Designing a minibinder for an Anaerobacillus DUF2642 protein

The target, a DUF2642 domain-containing protein from Anaerobacillus (possibly one domain of it): MNPLKKLKENSTSVSLELKIPYRGLTSVYGTILDIDEEKHSLLFYTVDFHVVEHFNLKDIDHITAGNQILSFIFVKD

The starting binder, 82 residues long: NRGGLEIMISSNLKKKFILVVMVDKDRKFLERLAKALKKILGKDFDSYRKGDKYVFYVIVFNDAATLRRYHREVFKELKRLV

Structure prediction before any mutation:
Amino acid sequence: MNPLKKLKENSTSVSLELKIPYRGLTSVYGTILDIDEEKHSLLFYTVDFHVVEHFNLKDIDHITAGNQILSFIFVKD
Amino acid sequence: NRGGLEIMISSNLKKKFILVVMVDKDRKFLERLAKALKKILGKDFDSYRKGDKYVFYVIVFNDAATLRRYHREVFKELKRLV
Repeated sequence: MNPLKKLKENSTSVSLELKIPYRGLTSVYGTILDIDEEKHSLLFYTVDFHVVEHFNLKDIDHITAGNQILSFIFVKD
Repeated sequence: NRGGLEIMISSNLKKKFILVVMVDKDRKFLERLAKALKKILGKDFDSYRKGDKYVFYVIVFNDAATLRRYHREVFKELKRLV
């Protein structure tokens, strides 16, 4: 979670590579506004659509930010 | 008993490393995952206890092309096993 928090804190632009398309896109560009560590979700500003959206980390294949690549796997009870 | 498993795979292509962190209450399960990932990454995980959970982690250094392959292969293998 620390690398994800740094991206939010620095307002770094990232690409979310999605498992399920969002409005026809599998790659959504924007910035992380907030992280819900308990729900494993992001509050995300989408540059492509100029809207704020929630994304669950389980629905994201990986996140890229320049030279960084992040992937998460969560298994619920 | 899989409901609390949390895994992060973090690659930094400029600093030339991949970091894998796995957290769960079941140490034996994490040991099995670490054994499988050792076949890909070529390095043993370290571990420590944090409360009622165990943290397993490994950091491996390599060139960017190899790290991209490691990242995809590690992710794919973990998705298969969990």

The site centres on a target strand running from Q68 to K76. The binder's first strand lies alongside it and, together with the following loop, makes backbone hydrogen bonds to target V75, I73, S71, I69 and N67. The binder's second helix covers the same stretch with H71, F75, L78 and K79.

All structures and outcomes here are computed, not measured. Each mutant is built on the current lead, initially the starting binder, and compared with it.

How should the L5V, V82A mutant rank against the current lead?

Result: Level in predicted binding, so neither edit is kept. On the binder's first strand, L5 both hydrogen-bonds to target V75 and rests against it, whereas valine only grazes target F74. At the binder's tail, alanine still reaches V75. Trimming these greasy side chains seems tolerable.

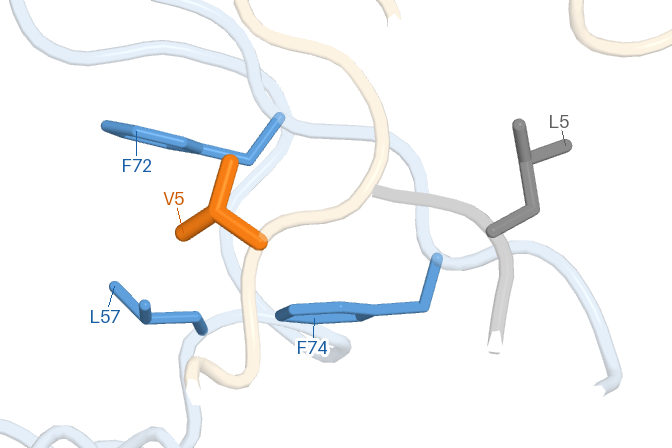
L5V near target L57, F72 and F74, with the old binder laid onto the new pose, the old side chain gray, the new one orange and target residues blue. These views use one predicted model apiece and draw its polar contacts as dashes; the description keeps to bonds found in a majority of the models.

Does the E6D, S10E mutant hold onto the target as well as before?

Result: Yes, and even better in the prediction, making it the current lead. Both edits are on the first strand. The shorter D6 gives up a hydrogen bond to target H40 but stays against target F74. Where serine hardly reached the target, E10 lies against its P3 and L70 and hydrogen-bonds to its Q68. That extra reach is a plausible source of the gain.

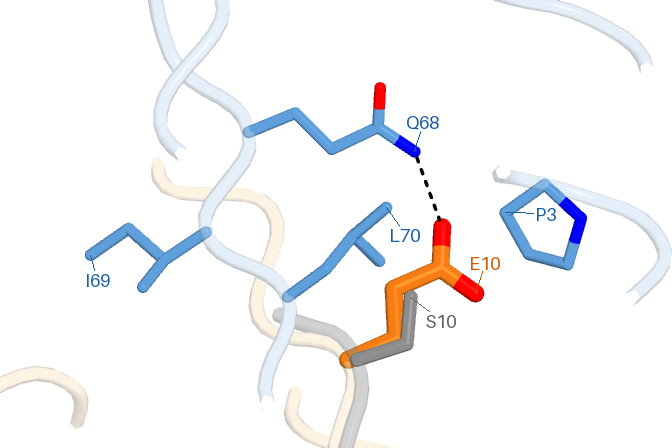
S10E with target P3, Q68, I69 and L70.

Weaker or stronger: the binder with D6L and I9V?

Result: Much weaker, as modelled, and both edits are dropped. The pose shifts, with first-strand residue 6 leaving target F74 for I73 and V75. Valine at binder position 9 keeps the backbone bond to target S71 but loses isoleucine's side-chain contact, and binder E10 and H71 come away from target L70. Either edit could have disturbed the strand pairing.

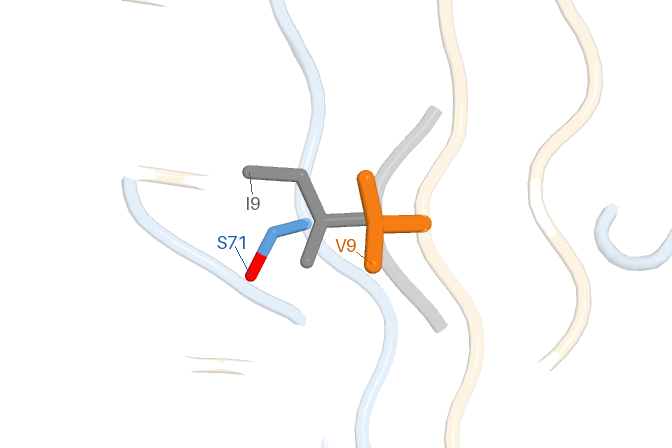
I9V beside target S71.

Would you expect L5I with L13N to destabilise the complex?

Result: Yes, severely in the prediction, so the lead stands. These leucines hold opposite ends of the binder's paired stretch, L5 at target V75 and L13 at target N67. The mutant cannot be placed reliably, leaving no new contacts to interpret. Leucine to polar asparagine is the bigger chemical change, but either edit may be responsible.

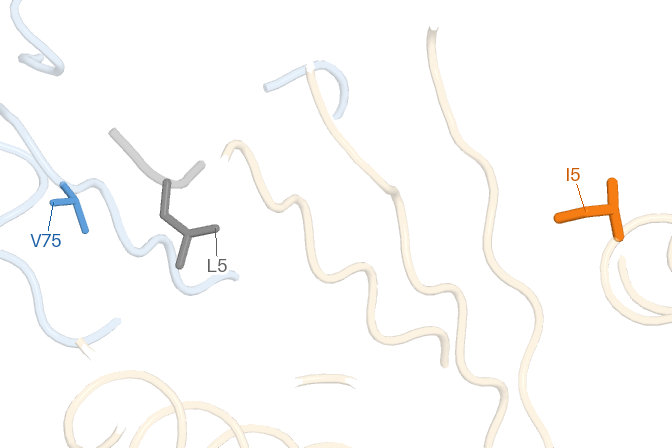
L5I near target V75, with the mutant laid onto the earlier design's pose.

Does L5V with D6N favour or disfavour binding?

Result: Neither, by the calculation, and the lead stays. These first-strand neighbours keep their roles: V5 pairs with and leans on target V75, and N6 sits against target F74. The negative charge at binder position 6 appears dispensable.

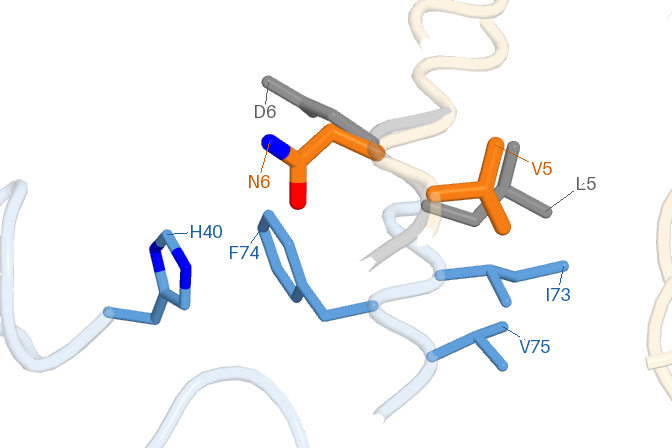
L5V and D6N with target H40, I73, F74 and V75.

What is the verdict on L19K with F29W: a help, a hindrance or neither?

Result: A predicted help, and this becomes the current lead. Position 19, on the binder's second strand, has no lasting target contact as leucine or lysine. In the first helix, F29 had none either, but the larger tryptophan reaches target V75. Covering that hydrophobic side chain may help, though K19 could contribute indirectly. The gain comes despite a lost salt bridge between binder R72 and target D61.

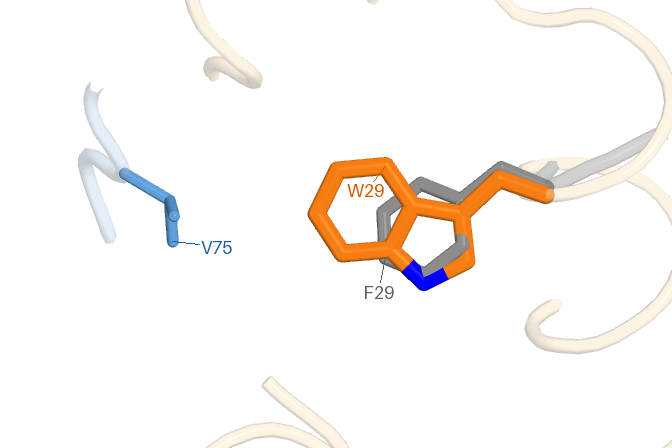
F29W beside target V75.

Where should the N12Q, V82I mutant rank against the current lead?

Result: About level in modelled binding, so it is set aside. At the end of the first strand, N12 only skims target N67, while the longer glutamine settles against target Q68. At the tail, isoleucine meets target V75 just as valine did. The added bulk brings no evident benefit.

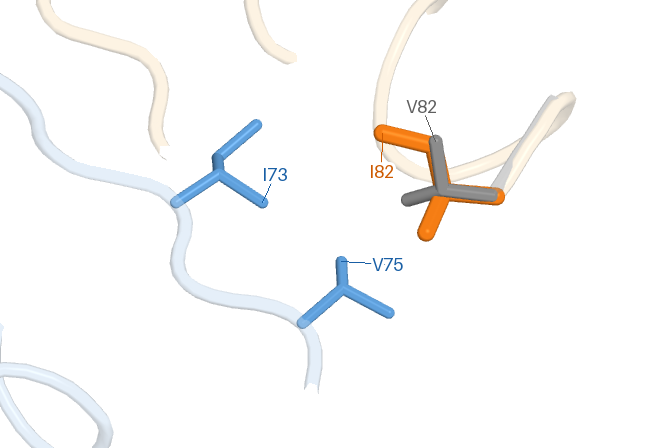
V82I with target I73 and V75.

Does the G4H, W29L mutant grip the target as well as before?

Result: Yes, about as well in the prediction, and the lead is unchanged. In the binder's opening loop, histidine rests on target K76, which glycine scarcely touched. Leucine in the first helix loses tryptophan's contact with target V75, and the salt bridge from binder R72 to target D61 returns. Gains and losses may cancel, or W29 may matter less than its contact suggests.

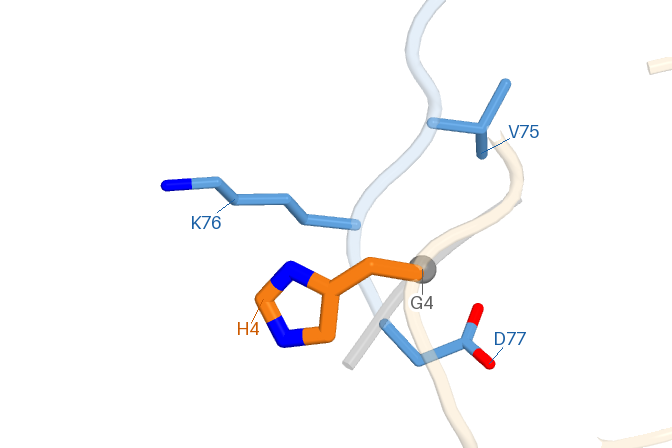
G4H with target V75, K76 and D77.

Is the binder with D6N and S11K weaker or stronger?

Result: Far weaker by prediction, so neither edit stays. The first strand looks well engaged: N6 keeps target F74 and adds a hydrogen bond to target H40, while K11 keeps its backbone bond to target I69 and lies against it. However, binder H71 loses its snug fit against target I69, L70 and S71. Since D6N was tolerated earlier, the likelier cause is the long lysine crowding the second helix.

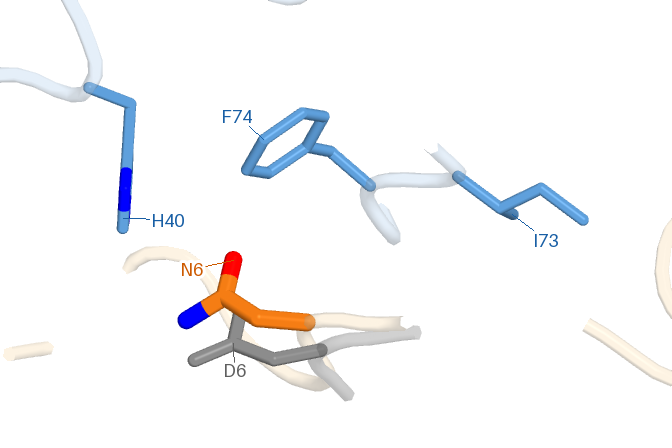
D6N with target H40, I73 and F74.

Would R2K with I9R be expected to destabilise the complex?

Result: Yes, the predicted loss is large, and the mutant is discarded. It yields no trustworthy binding arrangement. R2, in the opening loop, had no consistent target contact, and lysine preserves its charge. I9 sits mid-strand against target S71, where a long, charged arginine is probably hard to accommodate.

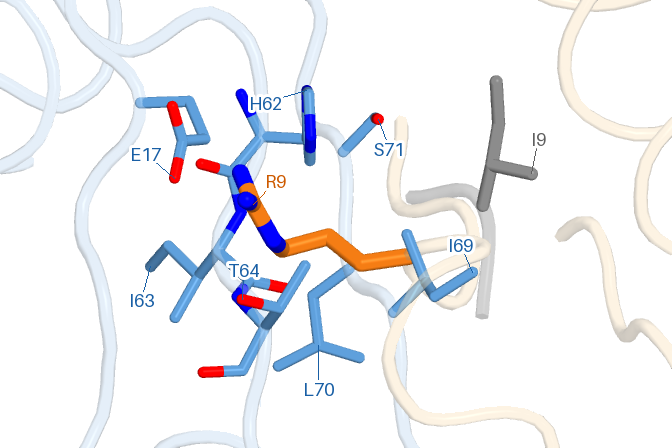
I9R near target E17, H62, I69 and S71, with the mutant laid onto the earlier design's pose.

Is binding favoured or disfavoured by L5V with E10A?

Result: Disfavoured in the model, so the lead holds. On the first strand, V5 keeps leucine's contacts with target V75. Alanine loses glutamate's contacts with target P3 and Q68 and only brushes I69 and L70. Binder D6 gains a hydrogen bond to target H40, apparently too little to compensate. With L5V tolerated before, the loss points to the shortened side chain at position 10.

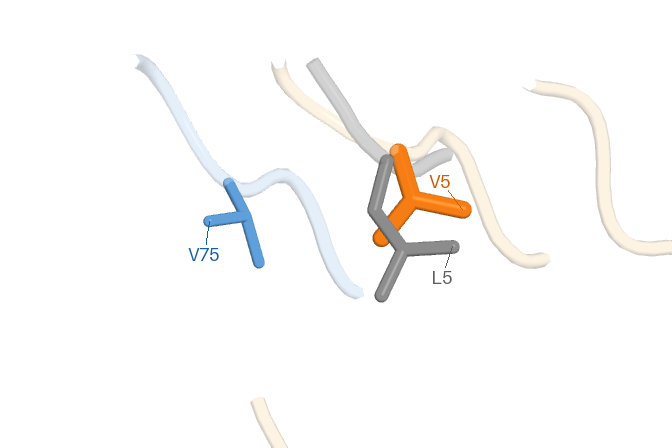
L5V beside target V75.

Are N12D and K14D a help, a hindrance or neither?

Result: A help, as computed, giving a new current lead. D12, at the first strand's end, remains on the fringe of the site. In the following loop, D14 keeps lysine's contact with target N67 and adds a hydrogen bond, as suits a carboxylate facing an amide. Binder F75 also gains contact with target D61 and H62, while binder E10 loses its bond to target Q68. The new bond may explain the gain, though both edits also make this corner more negative.

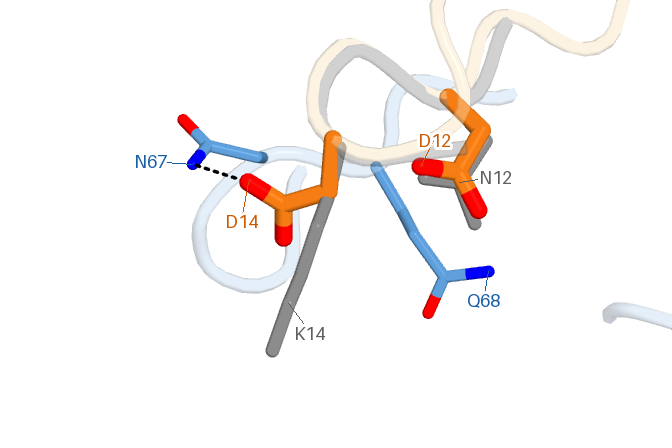
K14D and N12D with target N67 and Q68.

How does the R2M, L13I mutant rank against the current lead?

Result: Below it in predicted binding, so it is dropped. Binder residue 2 just grazes target D77 either way, and I13 keeps leucine's loop contacts with target N67. Farther off, binder W29, H71 and F75 lose contact with target V75, L70 and D61 respectively, although E10 regains its bond to target Q68. Isoleucine's branching near the backbone may alter how the binder sits.

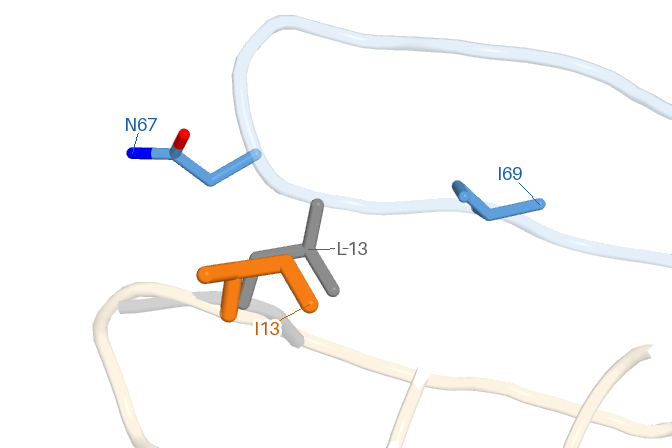
L13I with target N67 and I69.

Does the E10N, F75M mutant hold on as well as before?

Result: No, it is predicted to hold less well and is not kept. On the first strand, N10 hydrogen-bonds to target Q68 and keeps L70 but no longer reaches P3. In the second helix, methionine retains target S71 and I73 but loses the ring's contacts with D61 and H62. Binder K79 trades target I73 for a salt bridge with target D61. Both replacements seem to cover less of the site.

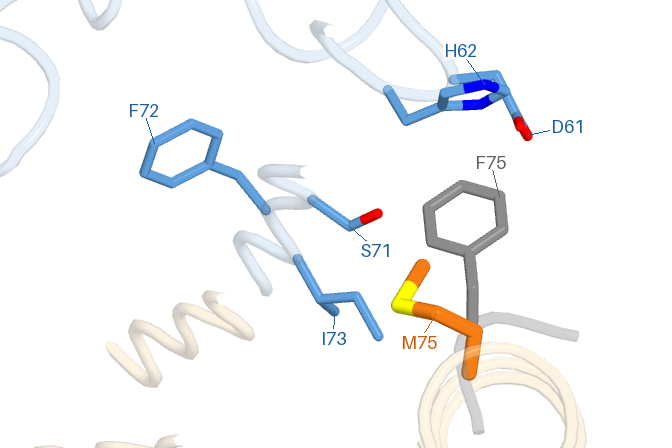
F75M with target D61, H62, S71, F72 and I73.

Weaker or stronger: the binder with G3A and L5V?

Result: Weaker, as modelled, so the lead remains. V5 again preserves the first strand's contacts with target V75. In the opening loop, G3 skims target V75, K76 and D77, and alanine only D77. The contacts explain little, but earlier tolerance of L5V suggests the loop benefits from glycine's flexibility.

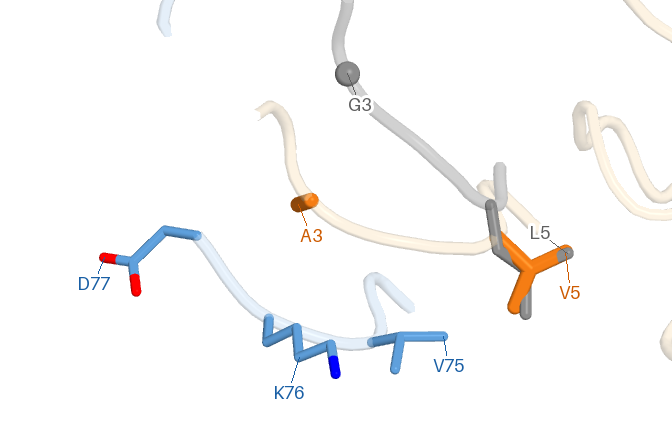
L5V and G3A with target V75, K76 and D77.

Should I9L with L13P destabilise the complex?

Result: Yes, greatly in the prediction, and both edits are dropped. L9 keeps the first strand's contacts with target S71. In the loop, P13 still touches target N67 but loses the backbone bond, consistent with proline having no amide hydrogen to donate. Binder W29, H71 and F75 also shed contacts, as they did in the mutant carrying L13I. A contribution from I9L cannot be excluded.

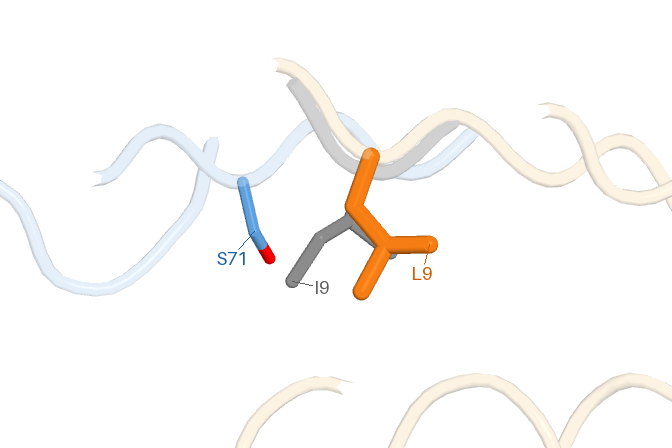
I9L beside target S71.

The best design overall carries E6D, S10E, N12D, K14D, L19K and F29W. Its predicted binding is far better than the starting binder's, with a confidently modelled interface.

Its sequence: NRGGLDIMIESDLDKKFIKVVMVDKDRKWLERLAKALKKILGKDFDSYRKGDKYVFYVIVFNDAATLRRYHREVFKELKRLV

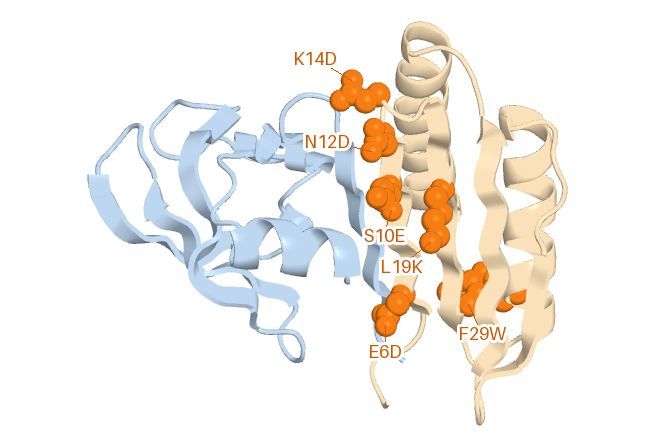
The final complex, with the target pale blue, the binder pale orange and side chains that differ from the start as orange spheres.

The predictions favour a binder that pairs its backbone with the target from N67 to V75, through binder positions 5, 7, 9, 11 and 13. Isoleucine at 9 and leucine at 13 look worth preserving, since every mutant changing either fared worse, though always with a second edit. Small serine seems to suit position 11, and glycine position 3. Binder positions 5 and 82 tolerate modest changes in hydrophobic size, and position 6 accepts aspartate or asparagine.

Around that strand, the predictions favour a long glutamate at binder position 10 reaching target P3 and L70, and an aspartate at 14 hydrogen-bonding to target N67. Above it, they favour binder H71 seated on target I69 to S71 and an aromatic ring at 75 spanning target D61, H62, S71 and I73. Tryptophan at 29 may add useful cover over target V75. The changes to avoid appear to be long, positively charged side chains at binder positions 9 and 11, proline at 13, and anything that shifts the strand pairing or unseats the second helix.